Reading a nanobody interface on ribosomal protein bS20

The surface covered by this nanobody lay mainly on two helical stretches of the target, small ribosomal subunit protein bS20 from an unclassified Candidatus Omnitrophota bacterium. No binder was made or assayed, so every structure and binding effect here is a prediction.

Target sequence: MPNTRSAYRQLKKSRKRAQRNKAVRSELKTRIKKMKKLLAENKLQEAEEYFRIVEKRLMQAASKNIIHKNKASRHISRLHTLLNQARNPSTN

Starting nanobody: QVQLQESGGGLVQAGGSLRLSCATSTHLSNLNAFAWFRQAPGKEREFVAVLRRRLESTDYANSVKNRFTISRDNAKNTVYLQMNSLKPEDTAVYYCAASRALNAGRDESQYDNWGQGTQVTVSS

Co-folded model of the target and the binder:
């Protein structure tokens, strides 16, 4: 229970920020899933273009501390590896 | 060499269910795609389902969509095909196949490891 108007306003701001951050994390999961779907459908040109979008959004989320920068780098690296392997299936 | 062994086939009445199993001789993480194919008497082998491990995607033949589900259990090194609402036209020998290719699909030439098959017979 907030003890002052100032404590109440800070709690309300914190809750709104948490909701927004959760929505961004959910968006990132959806974009990673779409990237993998494009690769499964062998739509390599679309996957290359979409990878740039996913990379940018992961970096933006990391810069805003919504996700840790190491997590963003891991996602980018793993998606890039999948894209490269889809382009060169004989290197598996 | 990767070895695949199917089990769980048998005789079932139309409308019934069966679950096929495909045990692999290696950890599932060593392979990227797992598929089921089937061959009815006098017909060519046809695609049924694929599970692509790293891409986390599945695909199904239109004739089995919404009735069959492909899945896996990593701890048991086993791939499954849950077959519901079975019809006499599902009668066939069912083959498990695996590939190292990231995005192997419906073409059987994309699979280099095959089981011996298990018979499924659906009576009317």

Numbering runs sequentially along each chain, without an antibody scheme. The nanobody's CDR2 loop lay across target K36, L39, A40, L82 and Q85, while CDR3 reached L39, N42, L82, A86 and N92. Each step changed the binder and was compared with the reference, the best design up to that point.

The first step checked S57Y in CDR2, and it looked like a large downgrade in predicted binding. Binder S57 had only grazed target A40. Tyrosine offers more surface, but the variant could not be placed confidently on the target, so no new contacts explained the loss.

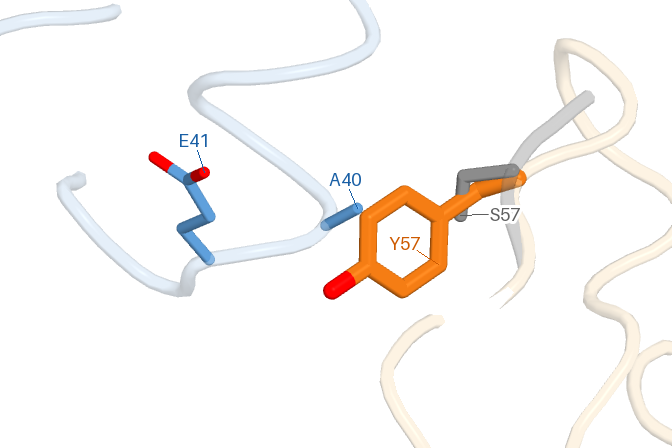
S57Y laid onto the earlier pose near target A40 and E41, with the old side chain gray, the new one orange and target residues blue. Here and below, any dashes link polar atoms that lie close in one sampled model; the discussion ignores those that don't recur across predictions.

With R52Y and R54Y together in CDR2, the reference was expected to remain much the better binder. R52 had rested on target A40, while R54 lay against L82 and hydrogen-bonded to Q85. Two flexible, charged side chains became rigid rings and no reliable pose emerged, though neither substitution could be blamed individually.

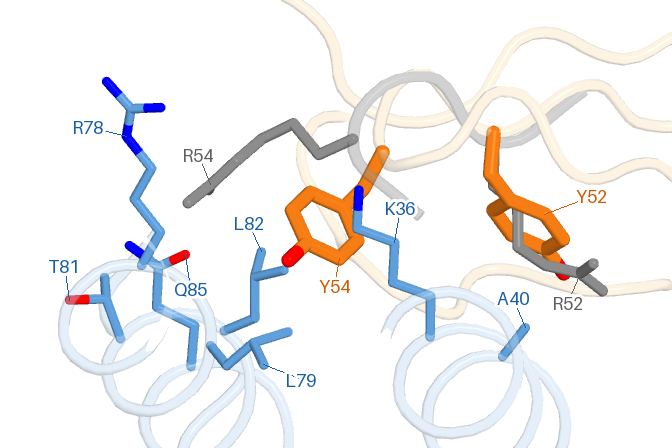
R52Y and R54Y laid onto the earlier pose, near target A40, L82 and Q85.

Introducing L55Q in CDR2 lowered predicted binding sharply. The leucine had nestled among target L39, A40 and L82, and with glutamine the pose became uncertain. A polar amide was probably a poor partner for this nonpolar patch.

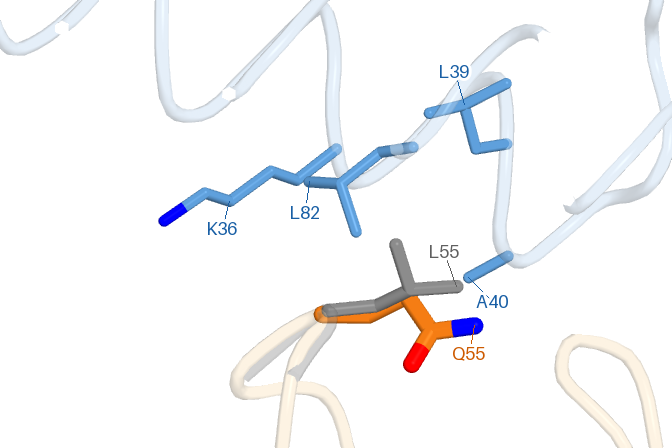
L55Q laid onto the earlier pose, with target K36, L39, A40 and L82.

Applied together, L31F in CDR1 and N103G in CDR3 were predicted to be very detrimental. L31 had no lasting contact, whereas N103 had hydrogen-bonded to target N42 and the backbone of L39. Glycine cannot supply those side-chain bonds, which may explain the lack of a dependable pose, although L31F could have contributed.

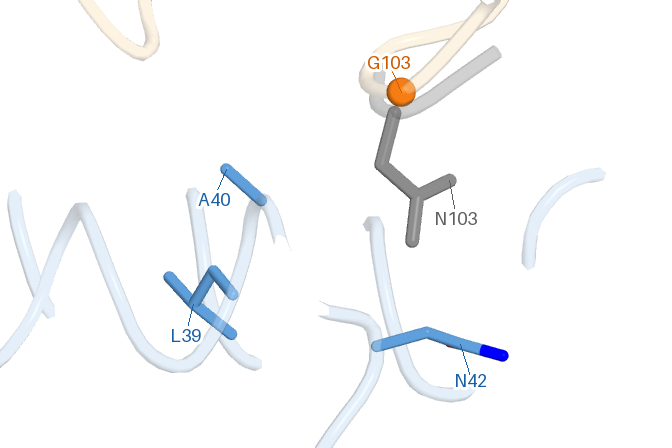
N103G with target L39, A40 and N42.

The next step checked R52L, which looked like an upgrade in modelled binding and entered the reference. Both residues packed against target A40, so the contacts alone did not explain the gain. Plausibly, a compact nonpolar side chain suited alanine's methyl group better than a long, charged one.

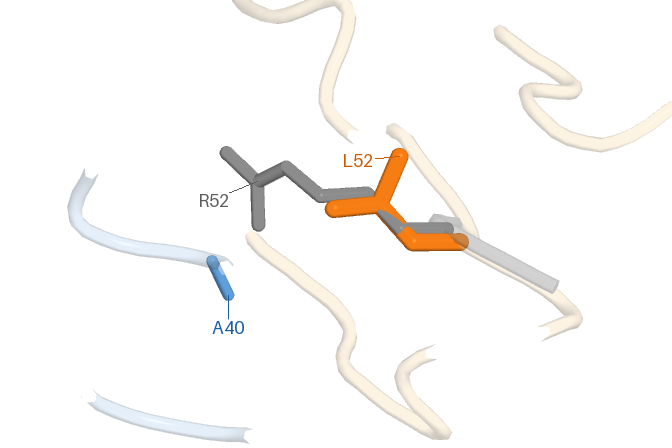
R52L beside target A40.

With L55W, the new reference was predicted to stay far ahead. Binder L55, now touching target K36 as well as L39, A40 and L82, gave way to a much larger ring, and no trustworthy pose resulted. Since glutamine had also fared badly, the site seemed to select for shape as well as nonpolar character.

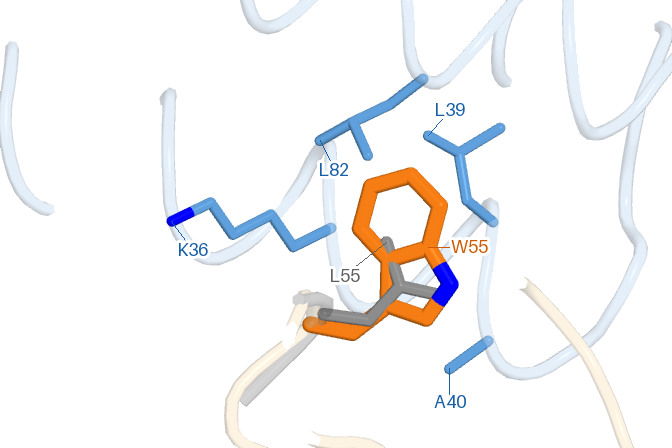
L55W laid onto the earlier pose, with target K36, L39, A40 and L82.

Introducing R54W greatly reduced predicted binding. Arginine had done two jobs, packing on target L82 and hydrogen-bonding to Q85. Tryptophan lacks its flexible reach, which may be why the complex could no longer be modelled with confidence.

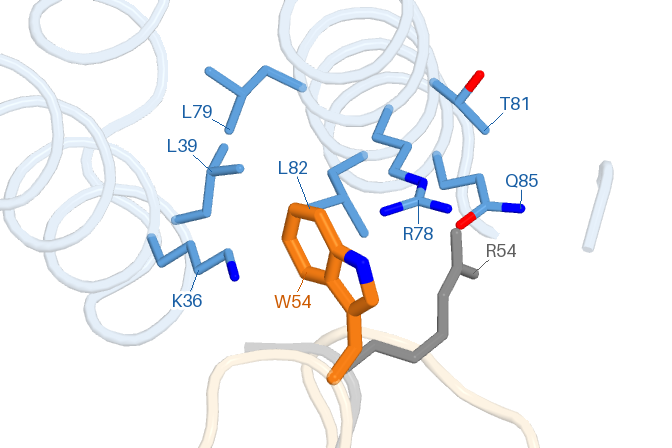
R54W laid onto the earlier pose, near target T81, L82 and Q85.

Applied to CDR3, A101I and L102V were predicted to be beneficial, and both were carried forward. A101 had merely brushed target N92, whereas isoleucine packed on P89. V102 kept leucine's contacts with Q85 and A86 but gave up L82, and binder N103 gained packing on A86. The branched side chains may have seated the loop better, but the credit belonged to the pair.

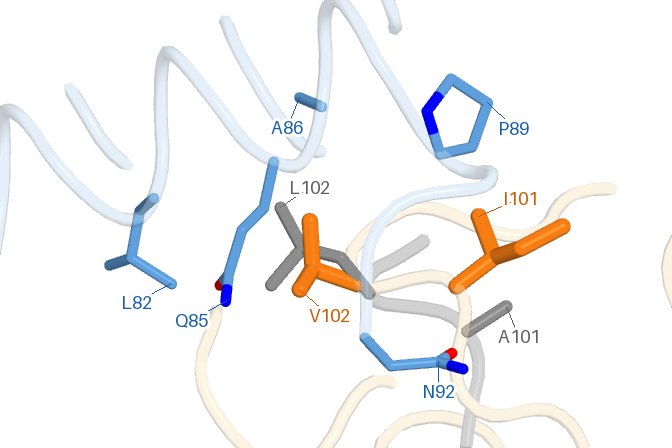
A101I and L102V with target L82, Q85, A86, P89 and N92.

S57Y was then checked on this reference, looked like an upgrade in predicted binding, and was kept. Where serine had hardly met target A40, tyrosine packed on K37 and A40 and hydrogen-bonded to E41. An aromatic ring can lie along the hydrocarbon part of a lysine. The same substitution had fared very badly at the outset, so its value apparently depended on one or more of R52L, A101I and L102V.

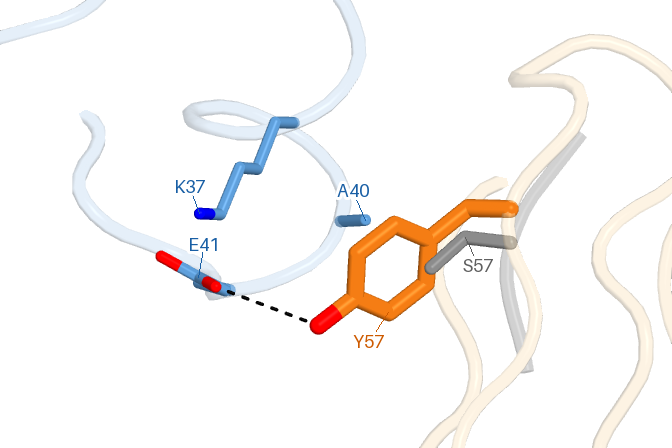
S57Y with target K37, A40 and E41.

With E56W in CDR2, the reference was expected to remain the better binder. Glutamate had formed a salt bridge with target K36, which tryptophan scarcely touched. The likely cost was a charge pair lost with little packing in return.

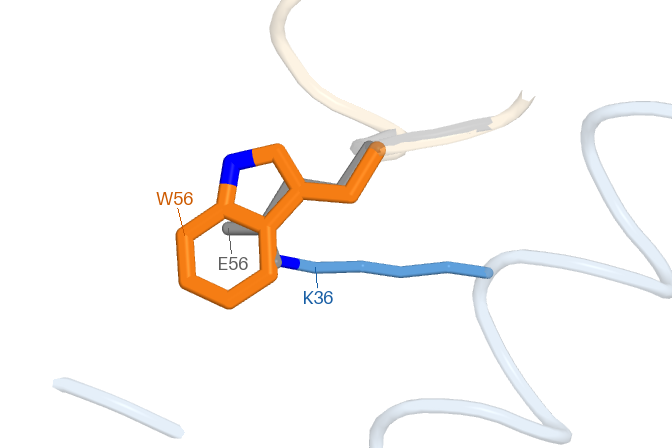
E56W beside target K36.

Introducing Y57N lowered predicted binding steeply and left no convincing pose. Asparagine can hydrogen-bond, but it probably could not replace the ring's coverage of target K37 and A40. Lost size was unlikely to be the whole explanation, since earlier designs had held a pose with serine here.

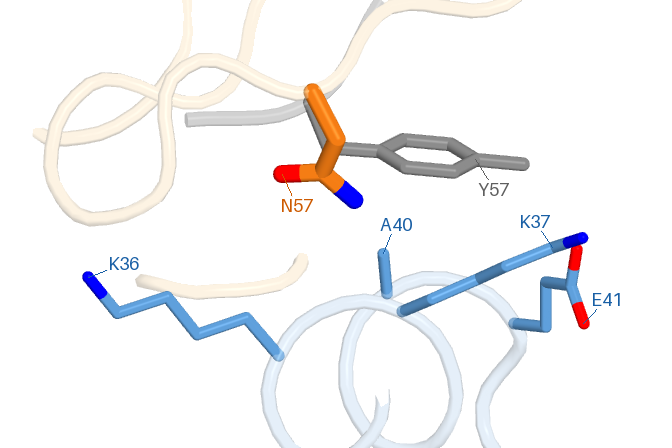
Y57N laid onto the earlier pose, with target K36, K37, A40 and E41.

Applied together, L55P and I101Y were predicted to be severely detrimental. They replaced the leucine on the target's nonpolar patch and the isoleucine on P89, and the binder's placement became uncertain. Proline constrains the backbone and tyrosine adds bulk, so either could have been responsible.

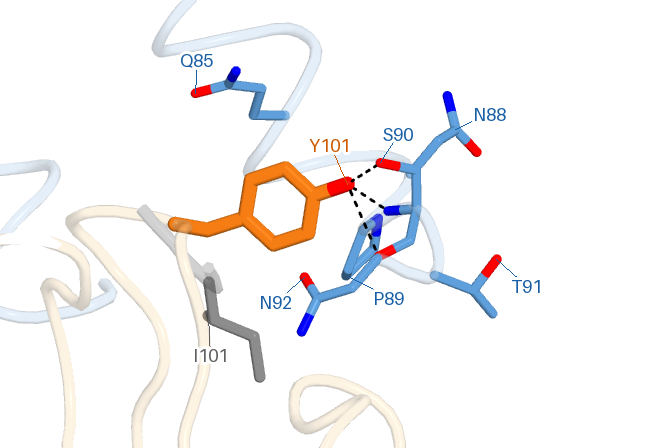
I101Y near target Q85, N88, P89 and N92.

When Y57W was checked, it looked like a wash for predicted binding, and tyrosine stayed. Tryptophan preserved the packing on target K37 and A40 without the hydrogen bond to E41. This suggested that aromatic coverage mattered more than that particular bond.

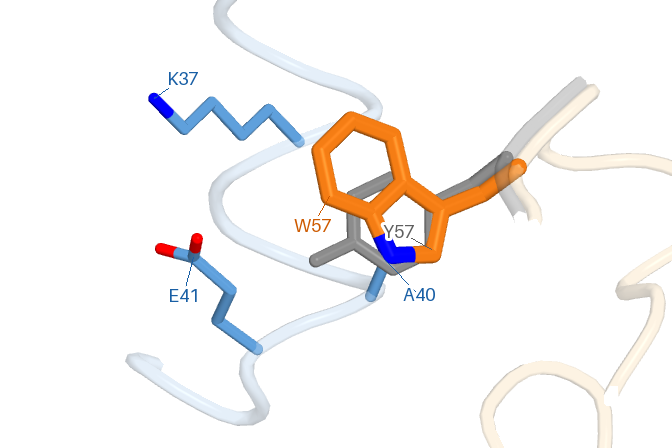
Y57W with target K37, A40 and E41.

With R100Q and V102Y in CDR3, the reference was predicted to bind far better than the variant. Neither residue at binder position 100 made steady contact. Y102 kept target A86 but traded Q85 for P89, and the pose shifted. Binder R54 left L82 for N92, L55 lost K36, and Y57 gained K36 but lost its bond to E41. The larger ring may have displaced the binder, although it was never tried alone.

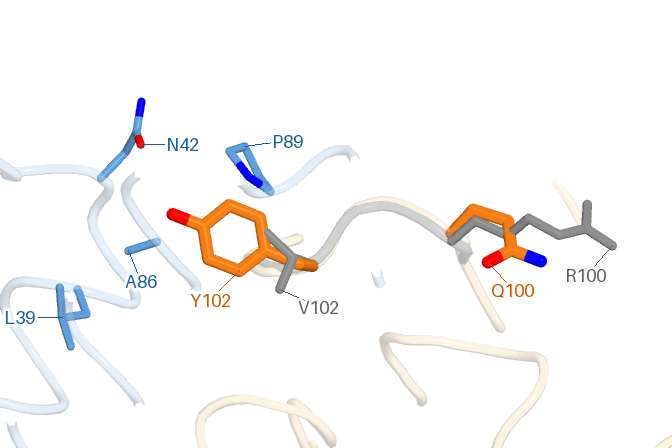
R100Q and V102Y, with the old binder laid onto the new pose, near target L39, N42, A86 and P89.

Introducing R54Y by itself cut predicted binding heavily. No secure pose replaced arginine's contacts with target L82 and Q85. As with tryptophan, a rigid ring seemed a poor substitute for a long chain with a polar, charged tip.

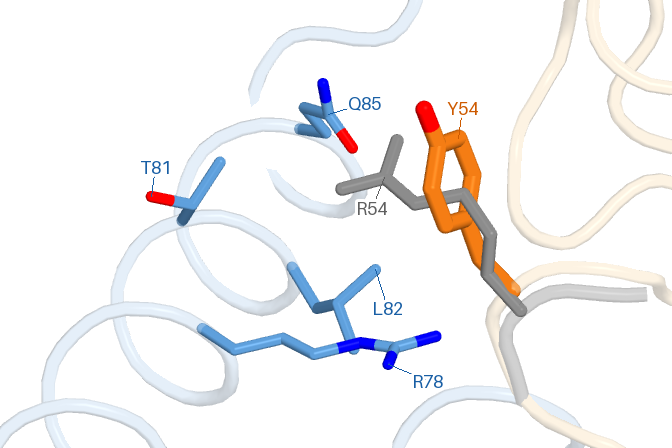
R54Y with target R78, T81, L82 and Q85.

Applied to the reference, N103Y was predicted to be strongly detrimental. Tyrosine packed on target L39, Q85 and A86 and hydrogen-bonded to the L82 backbone, but asparagine's bonds to N42 and the L39 backbone disappeared. Elsewhere, binder L52 lost A40, I101 lost P89, and Y57 packed on E41 instead of hydrogen-bonding to it. The ring apparently won its contacts at the expense of the wider fit.

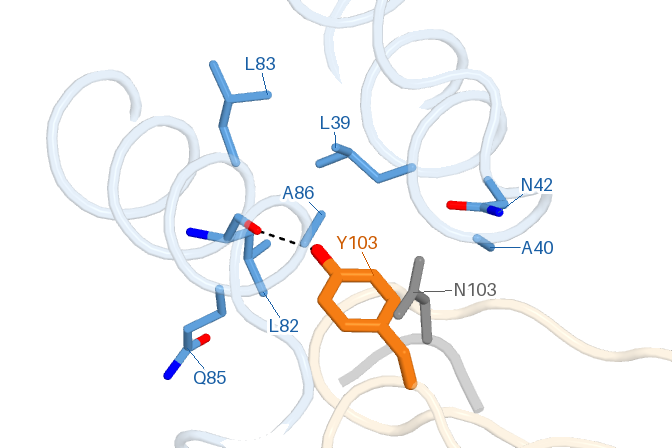
N103Y with target L39, N42, L82, Q85 and A86.

The best design overall carried R52L, S57Y, A101I and L102V. It was predicted to bind far better than the starting nanobody, with a confidently modelled interface.

Final nanobody: QVQLQESGGGLVQAGGSLRLSCATSTHLSNLNAFAWFRQAPGKEREFVAVLLRRLEYTDYANSVKNRFTISRDNAKNTVYLQMNSLKPEDTAVYYCAASRIVNAGRDESQYDNWGQGTQVTVSS

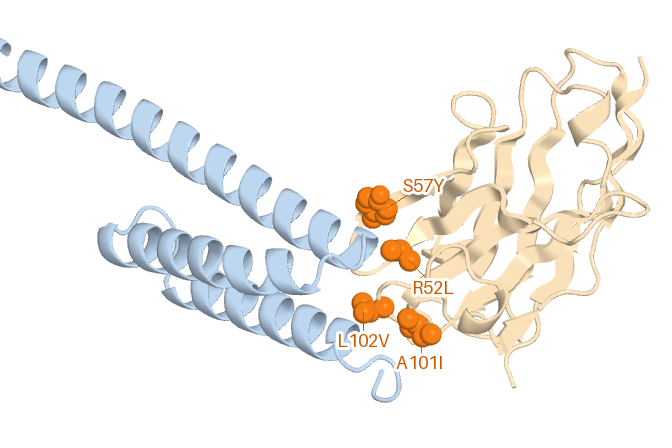
The final complex, with the target pale blue, the binder pale orange and the side chains that differ from the start as orange spheres.

On this target, the predictions favored leucine at binder position 55 to fill the patch formed by L39, A40 and L82, and another leucine at 52 against A40. Around these, they favored specific polar partners: binder R54 for target Q85, E56 for K36, and N103 for N42 and the L39 backbone. The branched pair I101 and V102 suited target Q85, A86 and P89. With those and L52 in place, tyrosine or tryptophan at binder position 57 covered K37 and A40.

The predictions argued against aromatic rings at binder positions 54, 55, 56 and 103, glutamine at 55 and asparagine at 57. Rings at 52, 101 and 102, proline at 55 and glycine at 103 remained suspect, having appeared only in unfavorable pairs.